User: Which residue stands out at this site on the NosL family protein from Sulfurimonas?

Reply: A glycine within a helix. Having no side chain, it leaves room for a binder to lie close against the backbone. Every structure and outcome here is computed, so binding is forecast rather than measured.

User: The target sequence is: MGKIFVALLVFSSLVFSHEINFDRNSTGMVRHLKVYKNPSWVSEIILADGKRVLFSSPKGMFEFYFHPAGWYSLFHLKSESDFKTIYVTDFKTLKAINAKGAFYVYGSDITSPGGDDLVPFNSYKDATEFSKKHHGSRVLGFKEVNYGLIKLLNGAI

The starting minibinder, 67 residues long, is: MSAGEKLLDQLEFYLDTVDRLIKMLRRRIRAGELSERQQREELQELKDIMEETRRDMIEDVEEYLAQ

A model of the two together, with the target as the first chain:
Amino acid sequence: MGKIFVALLVFSSLVFSHEINFDRNSTGMVRHLKVYKNPSWVSEIILADGKRVLFSSPKGMFEFYFHPAGWYSLFHLKSESDFKTIYVTDFKTLKAINAKGAFYVYGSDITSPGGDDLVPFNSYKDATEFSKKHHGSRVLGFKEVNYGLIKLLNGAI
Amino acid sequence: MSAGEKLLDQLEFYLDTVDRLIKMLRRRIRAGELSERQQREELQELKDIMEETRRDMIEDVEEYLAQ
């Protein structure tokens, strides 16, 4: 129980989690909005070269994600292979979660700084509960979000 | 809901998204919101979305059939 037990507890506490780091001056790439004002919506792409790109919401992140060639002049992007990791904020816990494993509520009555948007959750259960409470139309996985849906969120209102 | 019905729901969702995009573009054209160049750009983008949607729908059906 003594030294060995304490050492094991300290060792187990070295499990790392990701934090999306930003300050008062940080802005989202697509919409150029200050991200600190709405931290529950923050998203991040870490590029293969280690650069970090911030977004004020998941919609902005997906707009960037679907058009890597449009960002060639700034980031030298050509395809999805240039993205190392993608993070969104779990709307329930406010912790960063891997975007590819998250669940997205489409069509709810909750809007982001960018308007109609996707609300990300760490689990299908949390997404479903939110969808029921906020009149969501559908719970999507990452692969079910396509560019057509993002364009609809931006322009169809 | 059965796995087959979930597949059909997903296919309908893809089609509904395209249908809503078409209706939105028609509304903008009728409202005079688009120049001829902008209308051409929007139609090109719609074509690209339709091609991607077709591929996604076929891939989903193929995944179901391969089980």

How do they meet?

Reply: That glycine is the target's G148. From the binder's first helix, T17 and L21 cover it, while F13 rests on target Y106, R138, L140 and L149. From the second, E42, E45 and I49 meet target K151, and the latter two also meet Y147. This design is the first incumbent, the running best on which each mutant is built.

User: What does E45P do to the binder?

Reply: Predicted binding is reduced. E45 hydrogen-bonds to target Y147 and forms a salt bridge with K151. Proline keeps neither, and binder E42 loses its own bridge to K151. Proline may also distort the helix.

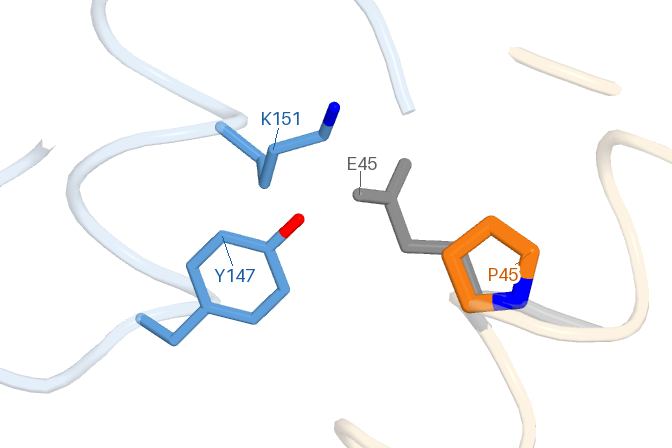
E45P beside target Y147 and K151, with the old side chain gray, the new one orange and target residues blue. In every panel, a dashed line is a polar contact in that particular model; only those that persist from model to model count as bonds in the text.

User: And Q10W, in the first helix?

Reply: It leaves predicted binding unchanged. Glutamine hydrogen-bonds to target R138 and touches E144, whereas tryptophan lies against both and L140. Binder D9 gains a salt bridge to R138, but I49 leaves K151. Gains and losses seem to cancel.

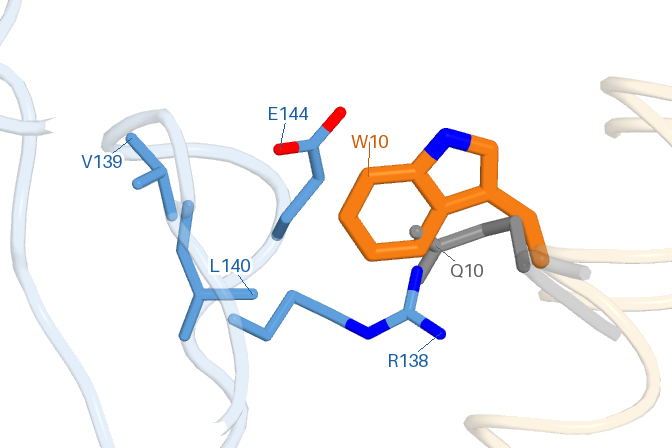
Q10W with target R138, V139, L140 and E144.

User: What about L21F with E42D?

Reply: Predicted binding is sharply reduced, and the mutant cannot be placed reliably on the target. L21 normally fits against target G148, K151 and L152, and E42 pairs with K151. A ring may be too bulky there, but neither swap is tested alone.

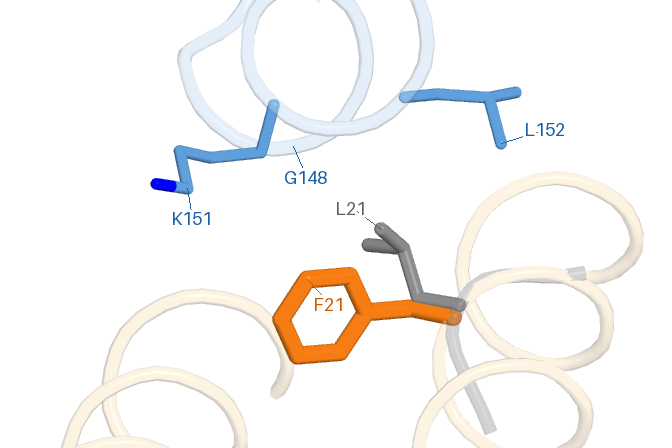
L21F with target G148, K151 and L152.

User: How do T17I and D60Y fare together?

Reply: They improve predicted binding, and this mutant becomes the incumbent. Isoleucine keeps threonine's contact with target G148 and adds L149, a sensible partner for a nonpolar side chain. Y60 hydrogen-bonds to the backbone of target K143, where aspartate had no lasting contact. Binder Y14 also engages the E144 backbone and N146, and D9 pairs with R138. The credit goes to the pair.

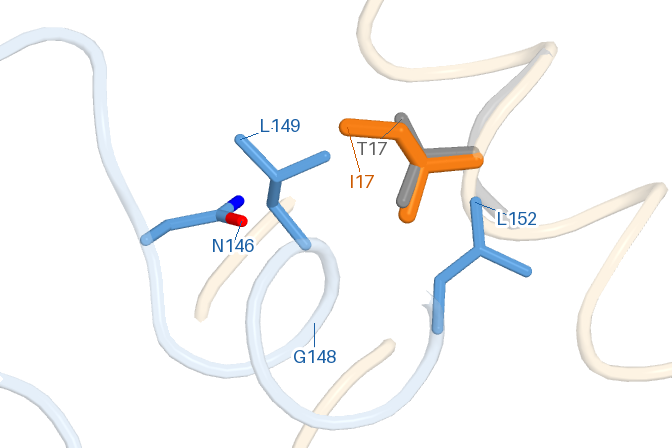
T17I with target N146, G148, L149 and L152.

User: What if that tyrosine becomes methionine, Y60M?

Reply: Predicted binding holds level, although the bond to target K143 disappears and binder Y14 comes off N146. That bond appears dispensable in this design, which keeps Y60.

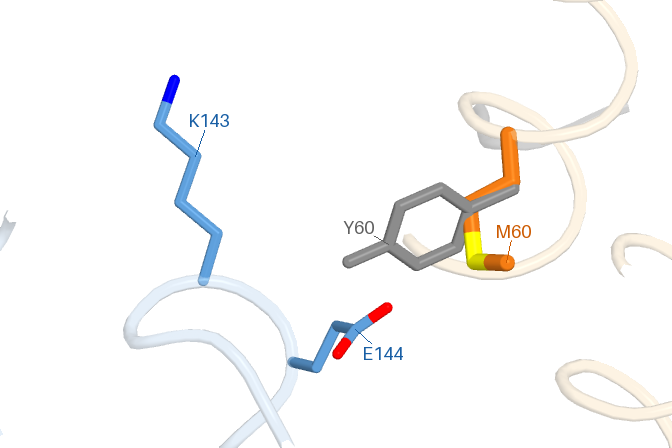
Y60M with target K143 and E144.

User: And E42W with E52V?

Reply: There is no real change in predicted binding, so neither swap is kept. Tryptophan trades the salt bridge with target K151 for contact with A156 and I157 in a loop. Binder position 52 only grazes Y147 either way.

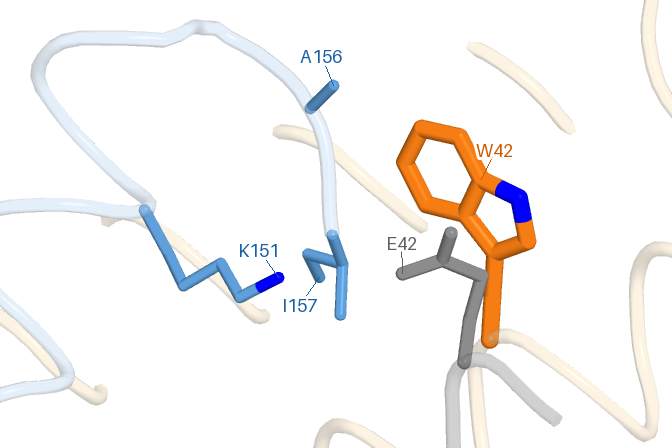
E42W with target K151, A156 and I157.

User: What happens with I49Y?

Reply: This swap greatly reduces predicted binding. Isoleucine sits against target Y147, G148 and K151. Tyrosine keeps the first two and hydrogen-bonds to N146, but binder E45 loses its bond to Y147 and F13 slips off L149. The larger ring probably disturbs the close fit of the helices.

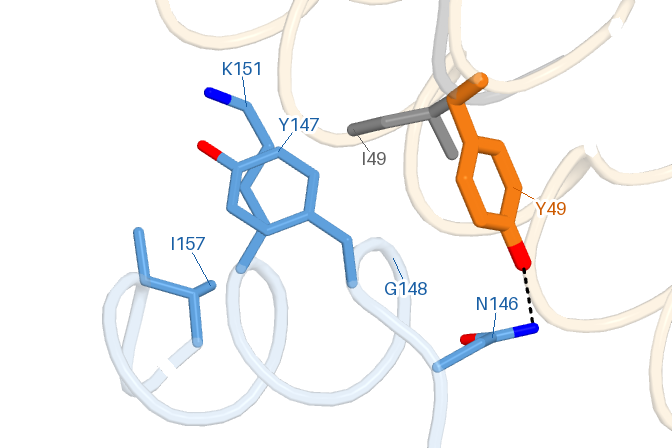
I49Y with target N146, Y147, G148, K151 and I157.

User: How about R28V?

Reply: Predicted binding is unchanged, and R28 stays. Valine touches target I157 where arginine has no consistent partner, but this peripheral contact seems to add little.

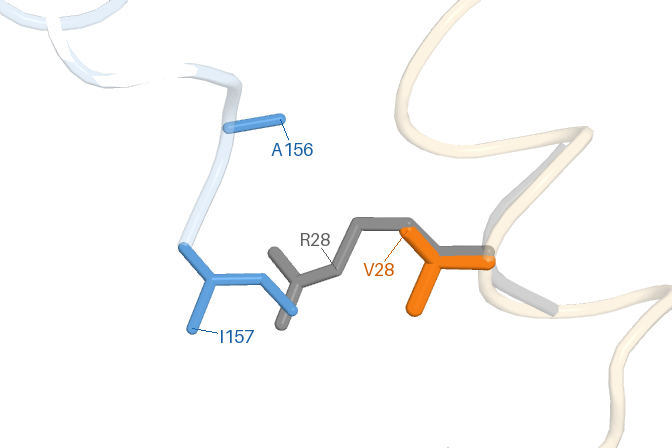
R28V with target A156 and I157.

User: And Q10F combined with E42D?

Reply: Predicted binding is improved, giving a new incumbent. Phenylalanine gives up the hydrogen bond that Q10 by now makes to target E144, and lies against R138 and E144. The shorter D42 drops the K151 salt bridge and just brushes I157, while binder E45 and L46 settle onto I157. The added packing may explain the gain, though the swaps cannot be separated. Since E42D is tolerated here, L21F is the likelier cause of the earlier loss.

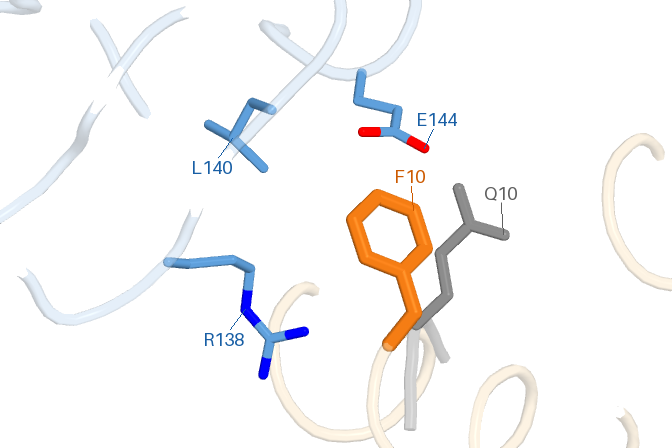
Q10F with target R138, L140 and E144.

User: What do F13H and Y60A do?

Reply: Together they reduce predicted binding steeply, and no dependable pose emerges. They remove both the phenylalanine spanning target Y106, R138, L140 and L149 and the tyrosine bonded to K143. Either could contribute.

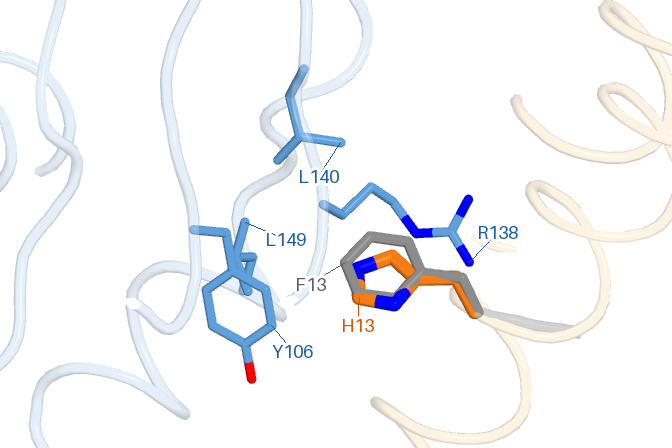
F13H, laid onto the earlier design's pose, with target Y106, R138, L140 and L149.

User: What about D56E, in the second helix?

Reply: With this swap predicted binding improves, and the incumbent takes it on. Aspartate hardly reaches target N146, while glutamate, one carbon longer, hydrogen-bonds to it. The charge is the same, so reach is the likely reason. The gain comes despite binder F10 leaving R138 and E45 packing less on Y147.

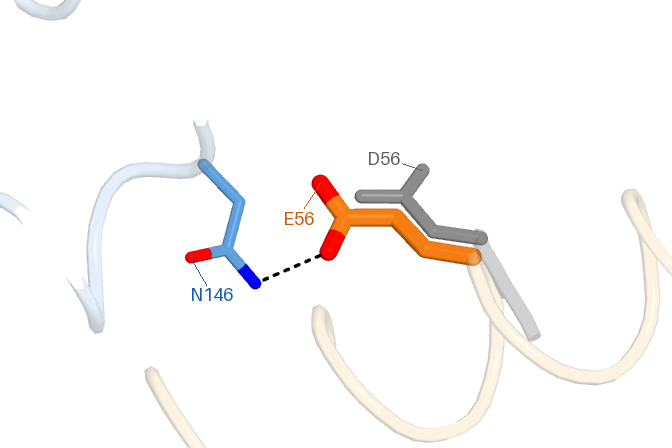
D56E with target N146.

User: And F13I with E56L?

Reply: The result is a large reduction in predicted binding. Of phenylalanine's four target partners, isoleucine retains only R138. Leucine cannot hydrogen-bond to N146, and the salt bridge from binder D9 to R138 goes too.

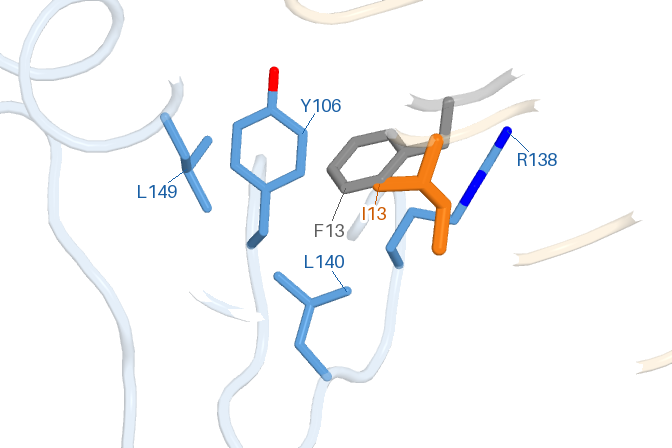
F13I with target Y106, R138, L140 and L149.

User: Suppose E56L is paired with Y14I instead?

Reply: Predicted binding is reduced, though less severely. Y14 hydrogen-bonds to the backbone of target E144 and leans on N146. Both new side chains are nonpolar and merely skim N146, so two hydrogen bonds vanish. As both mutants carry E56L, the comparison suggests that F13I costs more than Y14I.

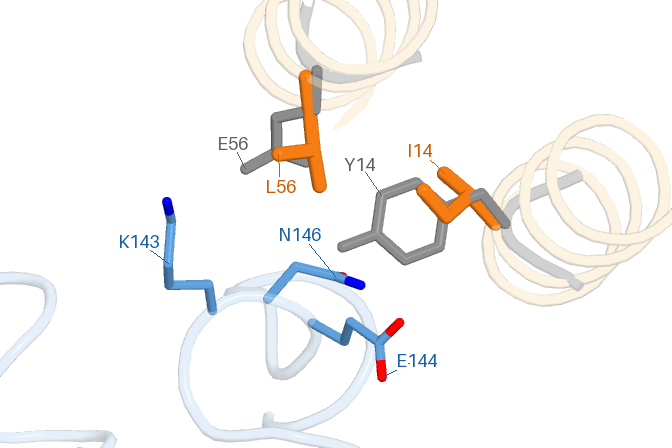
Y14I and E56L with target K143, E144 and N146.

User: What does R20K change?

Reply: Predicted binding stays about the same, and the incumbent stands. Lysine keeps arginine's contact with target L152 but not its hydrogen bond to Y106. Binder I17 gains contact with L152 and E45 with Y147, which may compensate.

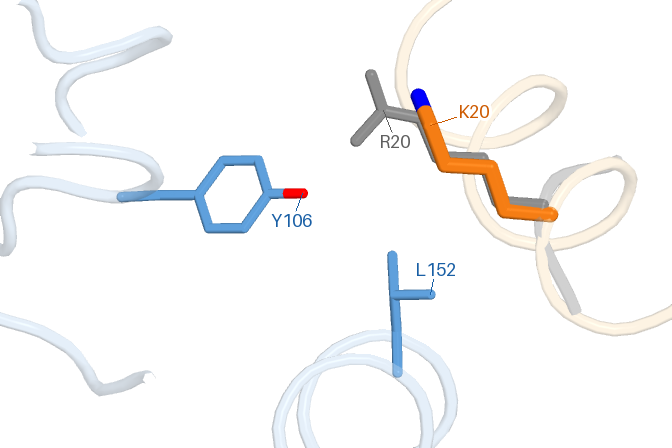
R20K with target Y106 and L152.

User: How about F10M with F13H?

Reply: They leave predicted binding much reduced. Methionine touches target E144 just as phenylalanine does. Histidine hydrogen-bonds to R138 and keeps L140, but loses Y106 and L149, and binder L25 and Y60 lose contacts farther away. A smaller, polar ring seems a poor match for this largely hydrophobic patch.

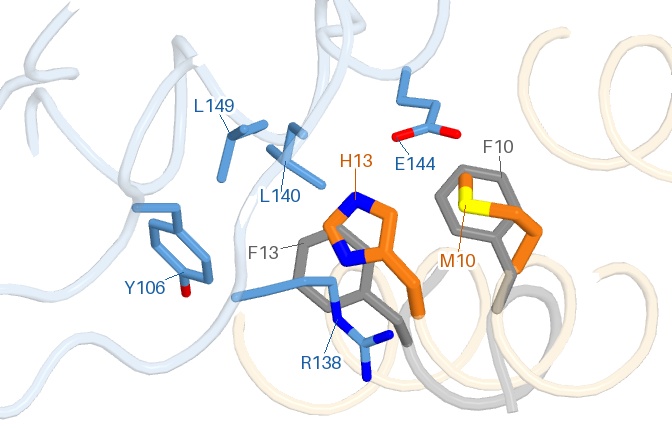
F13H and F10M with target Y106, R138, L140, E144 and L149.

User: And F13H with E56D?

Reply: Predicted binding is again strongly reduced. Histidine reaches only target R138 and L140, aspartate falls short of N146, and binder D9 loses its salt bridge. Every mutant that replaces F13 suffers heavily, which points to that position even though each carries a second swap.

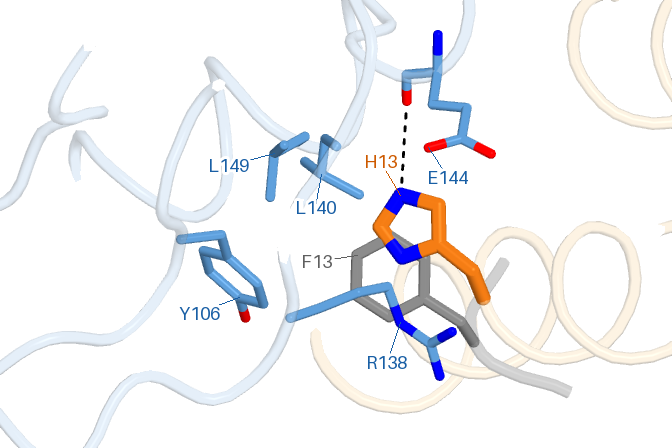
F13H with target Y106, R138, L140, E144 and L149.

User: What about Y60Q?

Reply: It reduces predicted binding. Glutamine makes no stable contact, so the bond to the target's K143 backbone is lost. Methionine loses that bond at no cost in an earlier incumbent, so the contacts alone do not explain the difference.

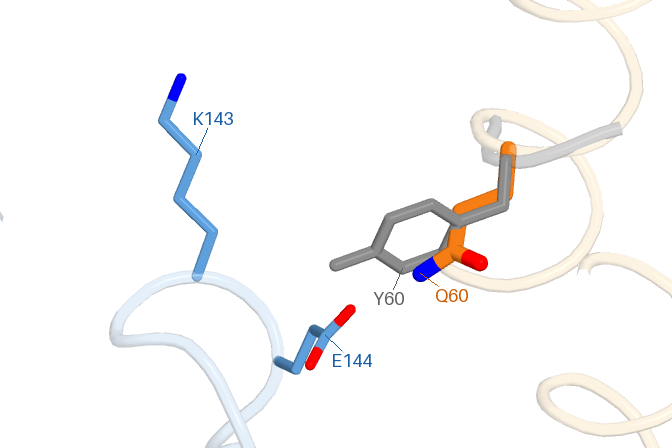
Y60Q with target K143 and E144.

User: Which design comes out best overall?

Reply: The incumbent carrying Q10F, T17I, E42D, D56E and D60Y. Its predicted binding is greatly improved over the start, and its interface is modelled with confidence.

Its sequence is: MSAGEKLLDFLEFYLDIVDRLIKMLRRRIRAGELSERQQREDLQELKDIMEETRREMIEYVEEYLAQ

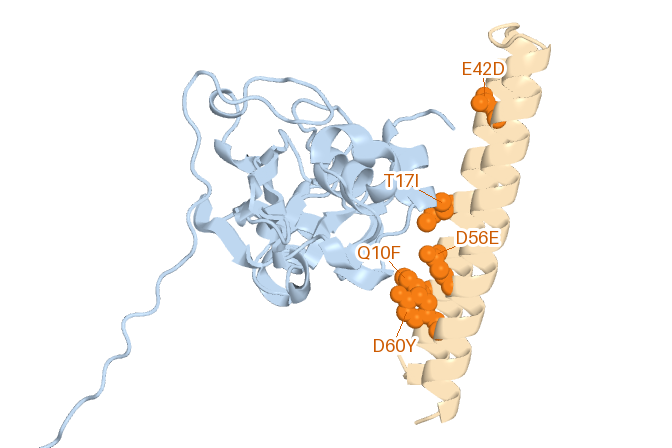
The final complex, with the target pale blue, the binder pale orange and side chains that differ from the start as orange spheres.

User: So what does this target want from a binder?

Reply: The predictions favor a hydrophobic core, with phenylalanine at binder position 13 spanning target Y106, R138, L140 and L149. They also favor aliphatic side chains, binder I17, L21 and I49, along the target helix around G148. Binder M24, L25 and L46 cover the loop from G155 to I157.

Around that core, they favor polar groups with enough reach: binder E56 to target N146, E45 to Y147, and the tyrosines Y14 and Y60 to the backbone of E144 and K143. Binder positions 10, 20, 28 and 42 appear more forgiving.

They argue against histidine or isoleucine at binder position 13, proline at 45, glutamine at 60, and a shorter or nonpolar side chain at 56. Tyrosine at 49, and probably phenylalanine at 21, are also best avoided, since there seems to be little room for rings beside the target's glycine.